# Design review: a minibinder for a Streptomyces ester cyclase

Target, the ester cyclase: MDTERNTQLIHDYADVVWNKGQVDRLGEFLHEEVRMYGLGGEPPVAGLERLKRETEQWRALYSEASMTVDRVVAEGDRVAWQWQLLGTIADVRMLMPHVQRLADEVPQFKQISVHGMSISSFQDGRIIEEVTQSDMAEFLKQIGFPAPRMPQDGSPA

Starting minibinder, 64 residues: MKTESEKRLEETVEKAEEYLEKHPDPNDEKTIIAHYLVSLAQYFLRNGMVNYFANVLKEYADQL

The two are predicted to dock like this:
Amino acid sequence: MDTERNTQLIHDYADVVWNKGQVDRLGEFLHEEVRMYGLGGEPPVAGLERLKRETEQWRALYSEASMTVDRVVAEGDRVAWQWQLLGTIADVRMLMPHVQRLADEVPQFKQISVHGMSISSFQDGRIIEEVTQSDMAEFLKQIGFPAPRMPQDGSPA
Amino acid sequence: MKTESEKRLEETVEKAEEYLEKHPDPNDEKTIIAHYLVSLAQYFLRNGMVNYFANVLKEYADQL
Repeated sequence: MDTERNTQLIHDYADVVWNKGQVDRLGEFLHEEVRMYGLGGEPPVAGLERLKRETEQWRALYSEASMTVDRVVAEGDRVAWQWQLLGTIADVRMLMPHVQRLADEVPQFKQISVHGMSISSFQDGRIIEEVTQSDMAEFLKQIGFPAPRMPQDGSPA
Repeated sequence: MKTESEKRLEETVEKAEEYLEKHPDPNDEKTIIAHYLVSLAQYFLRNGMVNYFANVLKEYADQL
């Protein structure tokens, strides 16, 4: 198992695609048949071309974006990694047209930071499967979504 | 065919719009949440970004 190569690929993926915005190079990091789980969807997001399009849409949301890779643990054909995405949303008003009609002061630009963790499985030196958990509430709060109170003491909502 | 995530986003819009029809106070916290839910869910549906927030938005919509 090439844990060192796989770890380096994770760092390169974060830098090339997210820091440098070179989404056309996604196939250097992701297998053609890649599946991404834990993004809130069933079935997973499947296929390199689908992921290119969705990554382009997320990148287009940000005027600036950077991804930091913090902790990385590799074993076998898997890499578990912690990341942060810091970005500036280019036009928050496009996200929330209904809210824009309620509040004349919705800012156009909003800096956000989202944290997450992923487990990426490798085949043929590329990521073929990835499970991600990220704090979607961080994103929503930072774009102005009113955060309702969560139940105390682990009570379900 | 619609994916489960697309259905959840559509249900989010439906629930939030139903709430807005019944609750006209624009300063109510749930009314504000419902406006955000409609806006975000429609944006994600329109742009094919359906797999990232569907579950969390649906959870908020279920609490309206």

The site was largely hydrophobic. Binder helix 2 lay against target Met94 to Val99 and Ile143 to Pro148. The following binder loop reached target Val45, Glu54, Gln57 and Trp58, while helix 3 covered target Trp58, Met136, Phe139 and Leu140. From helix 1, binder Arg8 formed a salt bridge with target Glu42.

All structures and binding effects here were computed, and only experiments could confirm them. Each variant was made from the best design so far and compared with it, and every substitution was in the binder.

## The binder loop and helix 2

In p.Asn51Phe, an aromatic ring replaced a loop asparagine that touched target Val45. The variant ranked higher and was carried forward. Binder Phe51 contacted target Met36, Tyr37, Glu42 and Val45, and binder positions 50 and 51 gained backbone hydrogen bonds with target Glu54. The ring probably buried nonpolar surface that the small amide had left uncovered.

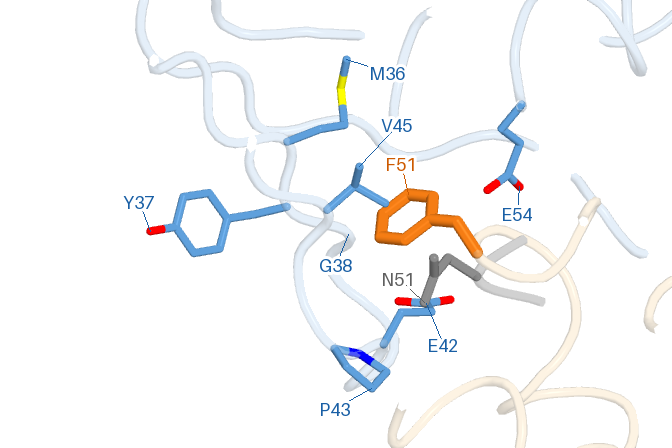
The p.Asn51Phe substitution, with the old side chain gray, the new one orange, and target residues including Met36, Tyr37, Val45 and Glu54 blue. Each close-up shows one of several predicted models, with close polar atoms joined by dashes; the text goes by what most predictions agree on, which may be fewer bonds.

The substitution p.Leu37Asn changed a helix 2 leucine that rested on target Phe145. It was predicted to impair binding. Asparagine only grazed that ring, suggesting that a polar amide could not stand in for leucine's hydrocarbon branch despite their similar shape.

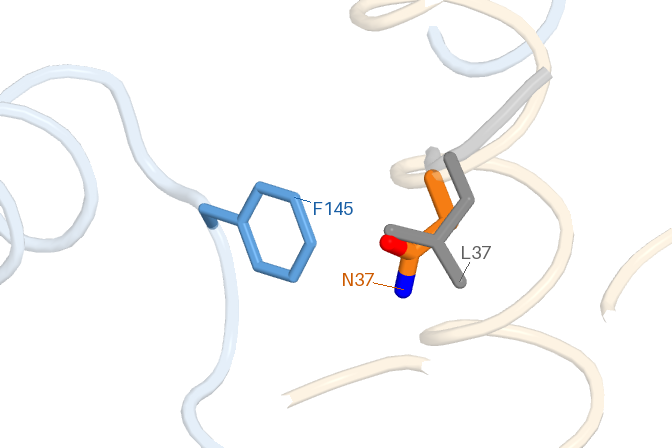
The p.Leu37Asn substitution beside target Phe145.

With p.Leu40Ala, a side chain lying among target Met96, Ile143 and Phe145 was cut back to a methyl group. The calculation strongly disfavored it. Alanine no longer reached target Ile143, and the contacts of binder Phe44 with target Trp58 and binder Val50 with target Glu54 also disappeared. A gap here may have loosened neighboring parts of the interface.

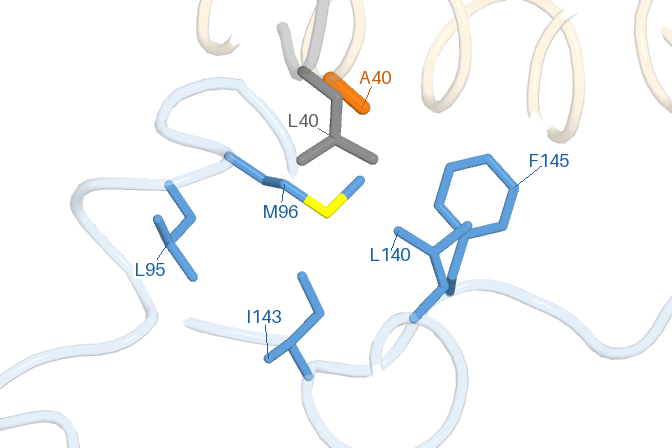
The p.Leu40Ala substitution among target Leu95, Met96, Leu140, Ile143 and Phe145.

## The surface around target Trp58

The variant p.Phe44Trp enlarged a helix 2 ring that leaned against target Trp58. It ranked far lower. No reliable bound arrangement emerged, so the new contacts were unknown, although the indole may have been too bulky for the space.

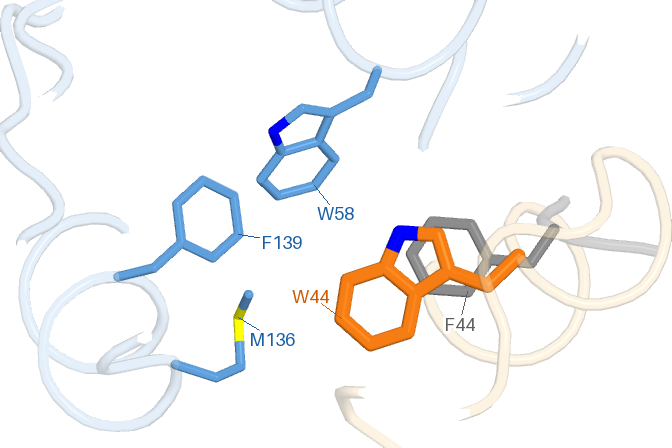
The p.Phe44Trp substitution near target Trp58, Met136 and Phe139.

In p.Leu40Ala + p.Phe53Tyr, the truncation beside target Met96, Ile143 and Phe145 was paired with a hydroxyl on the helix 3 ring that touched target Trp58, Met136, Phe139 and Leu140. The pair was predicted to be highly deleterious, and the complex could not be modelled with confidence. Burying a hydroxyl can be costly, but p.Leu40Ala had already done badly alone, leaving the tyrosine's effect unresolved.

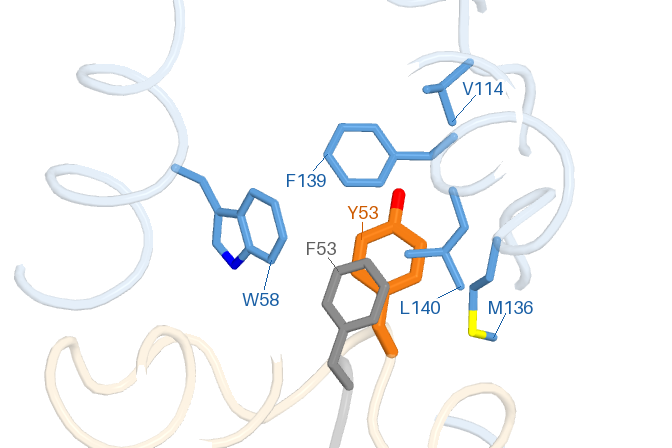
The p.Phe53Tyr substitution with target Trp58, Met136, Phe139 and Leu140.

The single substitution p.Phe53His placed a smaller, polar ring against those same target residues. This was expected to hurt binding. Histidine kept target Trp58 and Met136 but lost Phe139 and Leu140, and binder Tyr52 also parted from target Trp58. The imidazole nitrogens were probably poorly suited to such nonpolar surroundings.

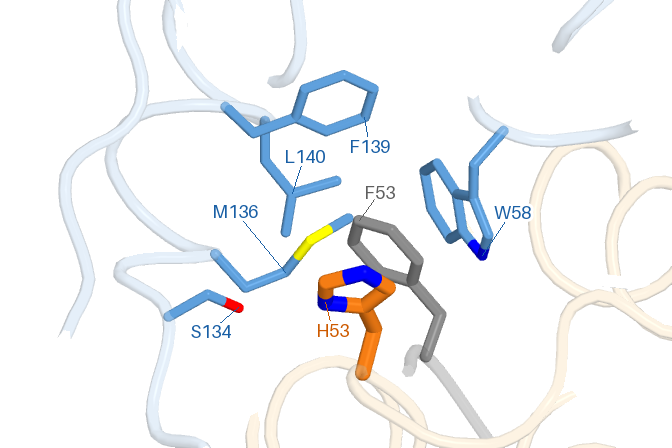
The p.Phe53His substitution facing target Trp58, Ser134, Met136, Phe139 and Leu140.

## The helices along target Phe145

The variant p.Ile33Leu + p.Tyr60Trp altered an isoleucine touching target Pro146 and a tyrosine touching target Phe145 and Pro148. It was strongly disfavored by the calculation. Both new residues reached further, the leucine adding target Phe145 and Pro148 and the tryptophan adding target Ala137, Leu140 and Ala147. However, binder Leu40 lost target Ile143, and hydrogen bonds to the backbone of target Gly40 and Gly41 disappeared. The new shapes may have shifted the binder, though neither substitution could be blamed individually.

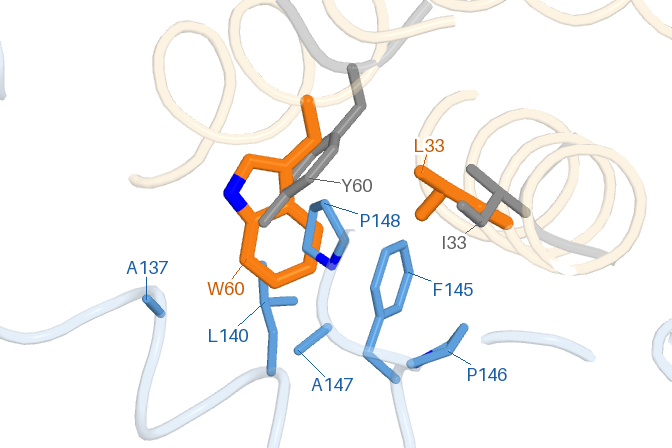
The p.Ile33Leu + p.Tyr60Trp pair around target Ala137, Leu140 and Phe145 to Pro148.

In p.Ser5Val + p.Leu40Phe, the old serine only brushed target Pro43, whereas the leucine sat against target Met96, Ile143 and Phe145. The variant ranked far lower and gave no trustworthy placement of the binder. Crowding by a rigid ring at position 40 was a plausible cause, but the helix 1 change could also have contributed.

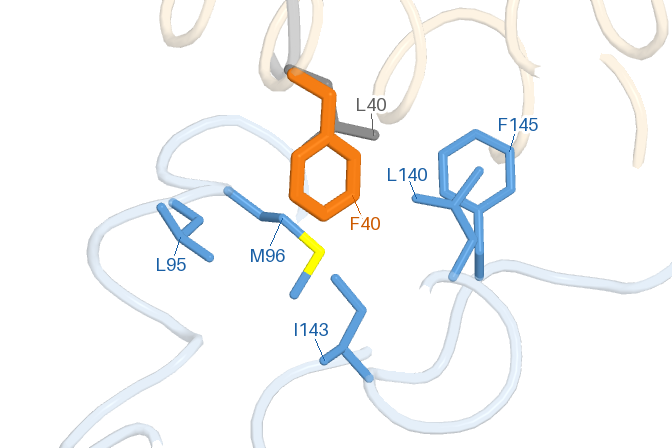
The p.Leu40Phe substitution amid target Leu95, Met96, Ile143 and Phe145.

## Contacts near target Glu54 and Met96

The substitution p.Val50Asn replaced a loop valine that made a backbone hydrogen bond with target Glu54. It was predicted to be deleterious. Asparagine made only glancing contact with target Arg50 and Glu54, and the hydrogen bond was lost, along with those to target Gly40 and Gly41. Valine branches at its beta carbon, which restricts the backbone and may have held the loop in a useful shape.

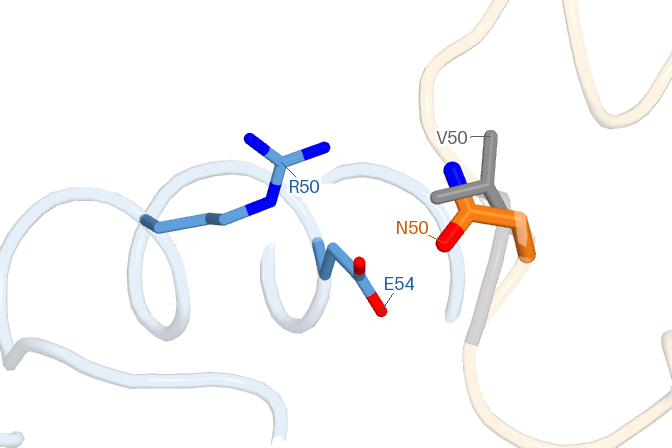
The p.Val50Asn substitution next to target Arg50 and Glu54.

With p.Ser39Met, a small helix 2 residue against target Met96 became long and hydrophobic. The change was predicted to impair binding severely. Methionine touched target Met96, Pro97 and His98, but the distant hydrogen bonds from binder Arg8 and Asn55 to target Gly41 and Gly40 were lost. The extra bulk may have pushed the helix out of position.

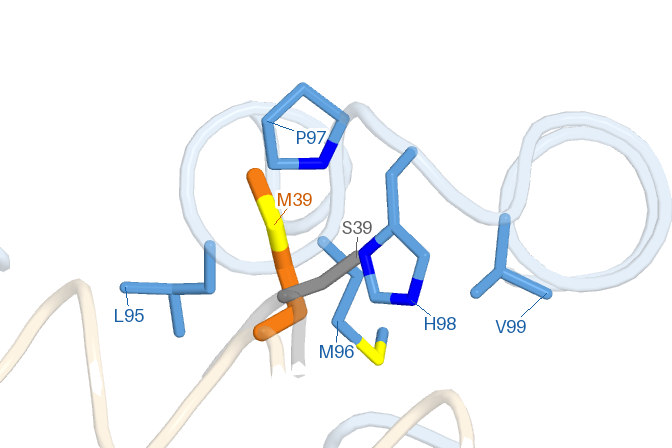
The p.Ser39Met substitution along target Leu95 to Val99.

The variant p.Phe51Asn + p.Asn55Ser removed the ring lying on target Met36, Tyr37, Glu42 and Val45 and shortened an asparagine that touched target Glu42 and hydrogen-bonded to the Gly40 backbone. It ranked lower. Serine preserved that bond, while the restored binder Asn51 contacted only target Val45 and Glu54. Given the earlier result for p.Asn51Phe alone, loss of the ring was the likely cause.

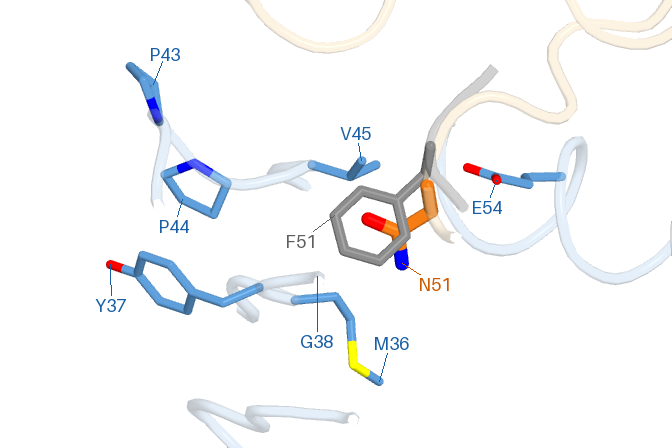
The p.Phe51Asn substitution near target Met36, Tyr37, Val45 and Glu54.

## The hydrophobic face and its margins

In p.Lys30Asn + p.Phe53Ile, the lysine had no persistent target contact, and the phenylalanine lay against target Trp58, Met136, Phe139 and Leu140. The calculation favored this pair, and both substitutions were kept. Binder Asn30 also lacked a stable partner, while Ile53 retained target Trp58, Met136 and Leu140. Elsewhere, binder Arg8 regained its salt bridge with target Glu42, binder Ile32 met target Arg101, and binder Leu40 exchanged target Ile143 for Leu95. Position 53 apparently needed hydrophobicity more than aromaticity, although the gain could not be assigned to either substitution.

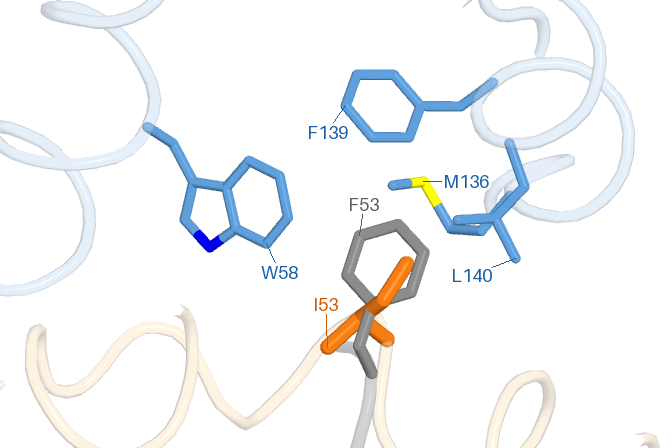
The p.Phe53Ile substitution with target Trp58, Met136, Phe139 and Leu140.

The variant p.Tyr36Phe + p.Phe51Gly took the hydroxyl from a ring touching target Met96, Val99, Leu102, Phe145 and Pro146, and deleted the side chain covering target Met36, Tyr37, Gly38 and Val45. It was expected to hurt binding greatly. Binder Phe36 kept the tyrosine's partners and added target Gly144. Gly51 made no lasting contact, and the loop's backbone hydrogen bonds with target Glu54 vanished. This pointed to lost packing and added flexibility at position 51, though glycine was not tested alone.

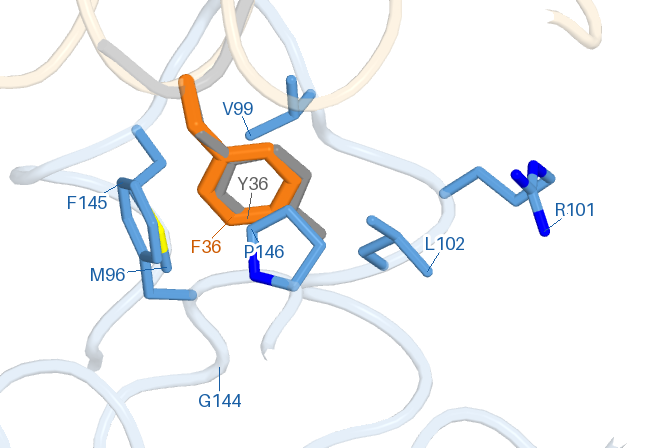
The p.Tyr36Phe substitution among target Met96, Val99, Leu102, Phe145 and Pro146.

The substitution p.Ala54Ser added a hydroxyl to a helix 3 residue with no stable target contact. It was predicted to be beneficial and became part of the best design so far. Serine did not engage the target either, and binder Ile32, Tyr36 and Asn55 stopped packing against target Arg101, Leu102 and Glu42, respectively. The contacts did not explain the gain.

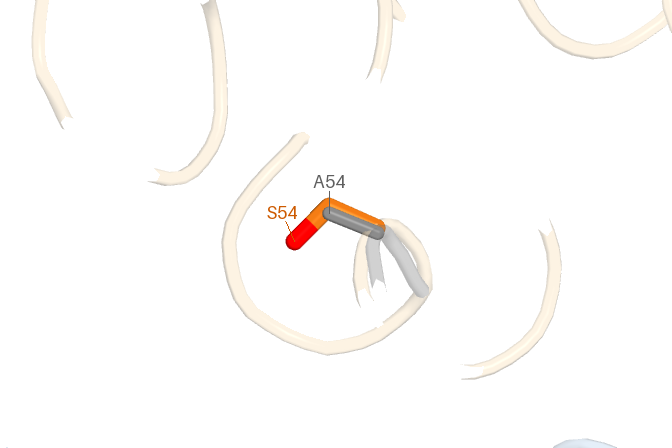
The p.Ala54Ser substitution, with no target residue near enough to be shown.

In p.Tyr36Thr + p.Phe51Met, two rings were replaced, the first lying on target Met96, Val99, Phe145 and Pro146 and the second on target Met36, Tyr37, Gly38 and Val45. The calculation disfavored the variant. Threonine traded target Val99 for Leu102. Methionine kept the backbone hydrogen bond with target Glu54 and reached target Leu51, but lost target Tyr37 and Gly38. Flat rings may have covered these surfaces better, although the two effects could not be separated.

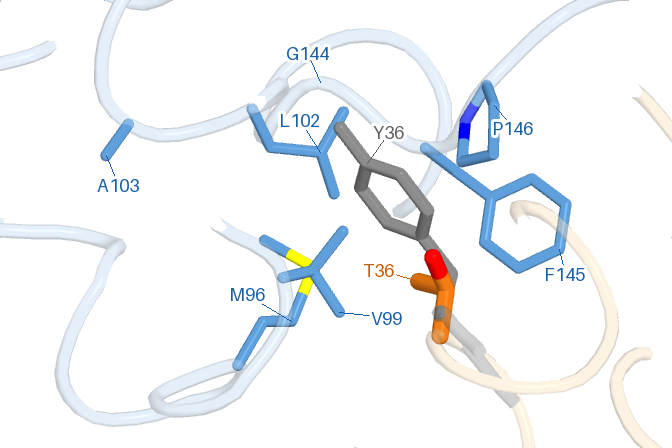
The p.Tyr36Thr substitution near target Met96, Val99, Leu102, Phe145 and Pro146.

Near the end of helix 3, p.Gln63Met changed a glutamine that scarcely reached target Pro148. It was predicted to be neutral and was not retained. Methionine settled against target Pro148 and Ala157, but contacts so close to the chain ends were perhaps too mobile to matter.

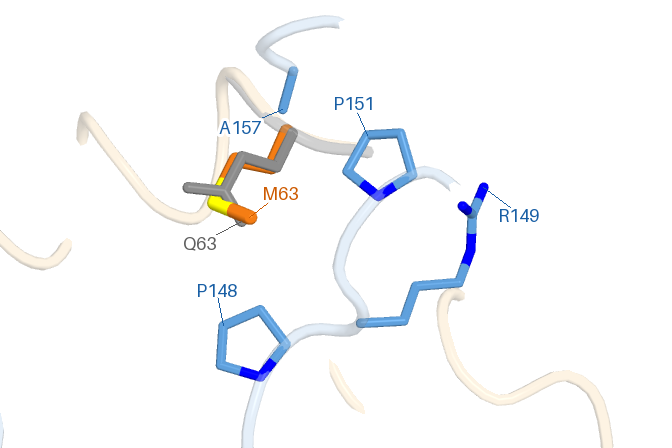
The p.Gln63Met substitution beside target Pro148, Arg149, Pro151 and Ala157.

The variant p.Val50Thr + p.Asn55Gly altered the valine with a backbone hydrogen bond to target Glu54 and an asparagine that by then hydrogen-bonded to target Glu42. Its rank was essentially unchanged, and neither substitution was kept. Threonine preserved the backbone bond and added a hydrogen bond to target Arg50, while glycine lost touch with the target. Beta-branched threonine may have served as well as valine, or a gain and a loss may have cancelled.

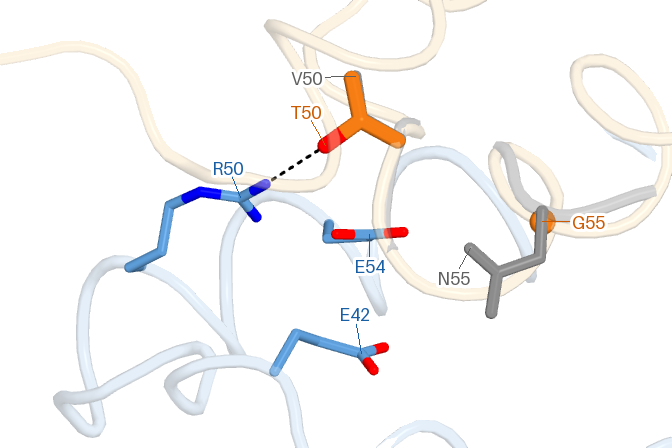
The p.Val50Thr + p.Asn55Gly pair with target Glu42, Arg50 and Glu54.

## The interface as a whole

The best design overall carried p.Lys30Asn + p.Asn51Phe + p.Phe53Ile + p.Ala54Ser. It ranked far higher than the starting design, and its interface was predicted with confidence.

Final sequence: MKTESEKRLEETVEKAEEYLEKHPDPNDENTIIAHYLVSLAQYFLRNGMVFYISNVLKEYADQL

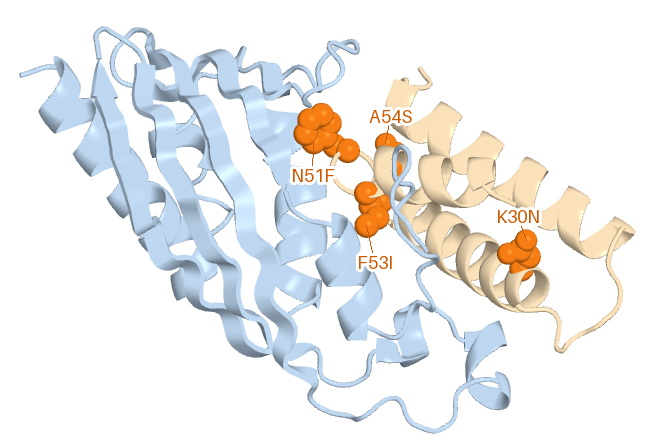
The whole final complex, with the target pale blue, the binder pale orange, and side chains that differ from the start as orange spheres.

The predictions favored a closely fitted hydrophobic face on the binder. On helix 2, that meant Leu37 against target Phe145, Leu40 between target Met96 and Phe145, Phe44 against target Trp58, and a small residue at position 39. Tyr36 spanned target Met96 and Phe145, though its need for a ring was never tested alone. On helix 3, position 53 suited a nonpolar side chain against target Trp58, Met136 and Leu140, with isoleucine favored alongside binder Asn30. Binder Ser54 was preferred without an evident contact.

In the binder loop, the calculations favored Phe51 over target Met36, Tyr37 and Val45, and a beta-branched residue at position 50, with backbone hydrogen bonds to target Glu54. They argued against asparagine at binder positions 37, 50 and 51, histidine at 53, truncation at 40, and added bulk at 39 or 44. Larger side chains often touched more of the target without ranking higher, so the predictions favored matching the size of each hydrophobic side chain to its space.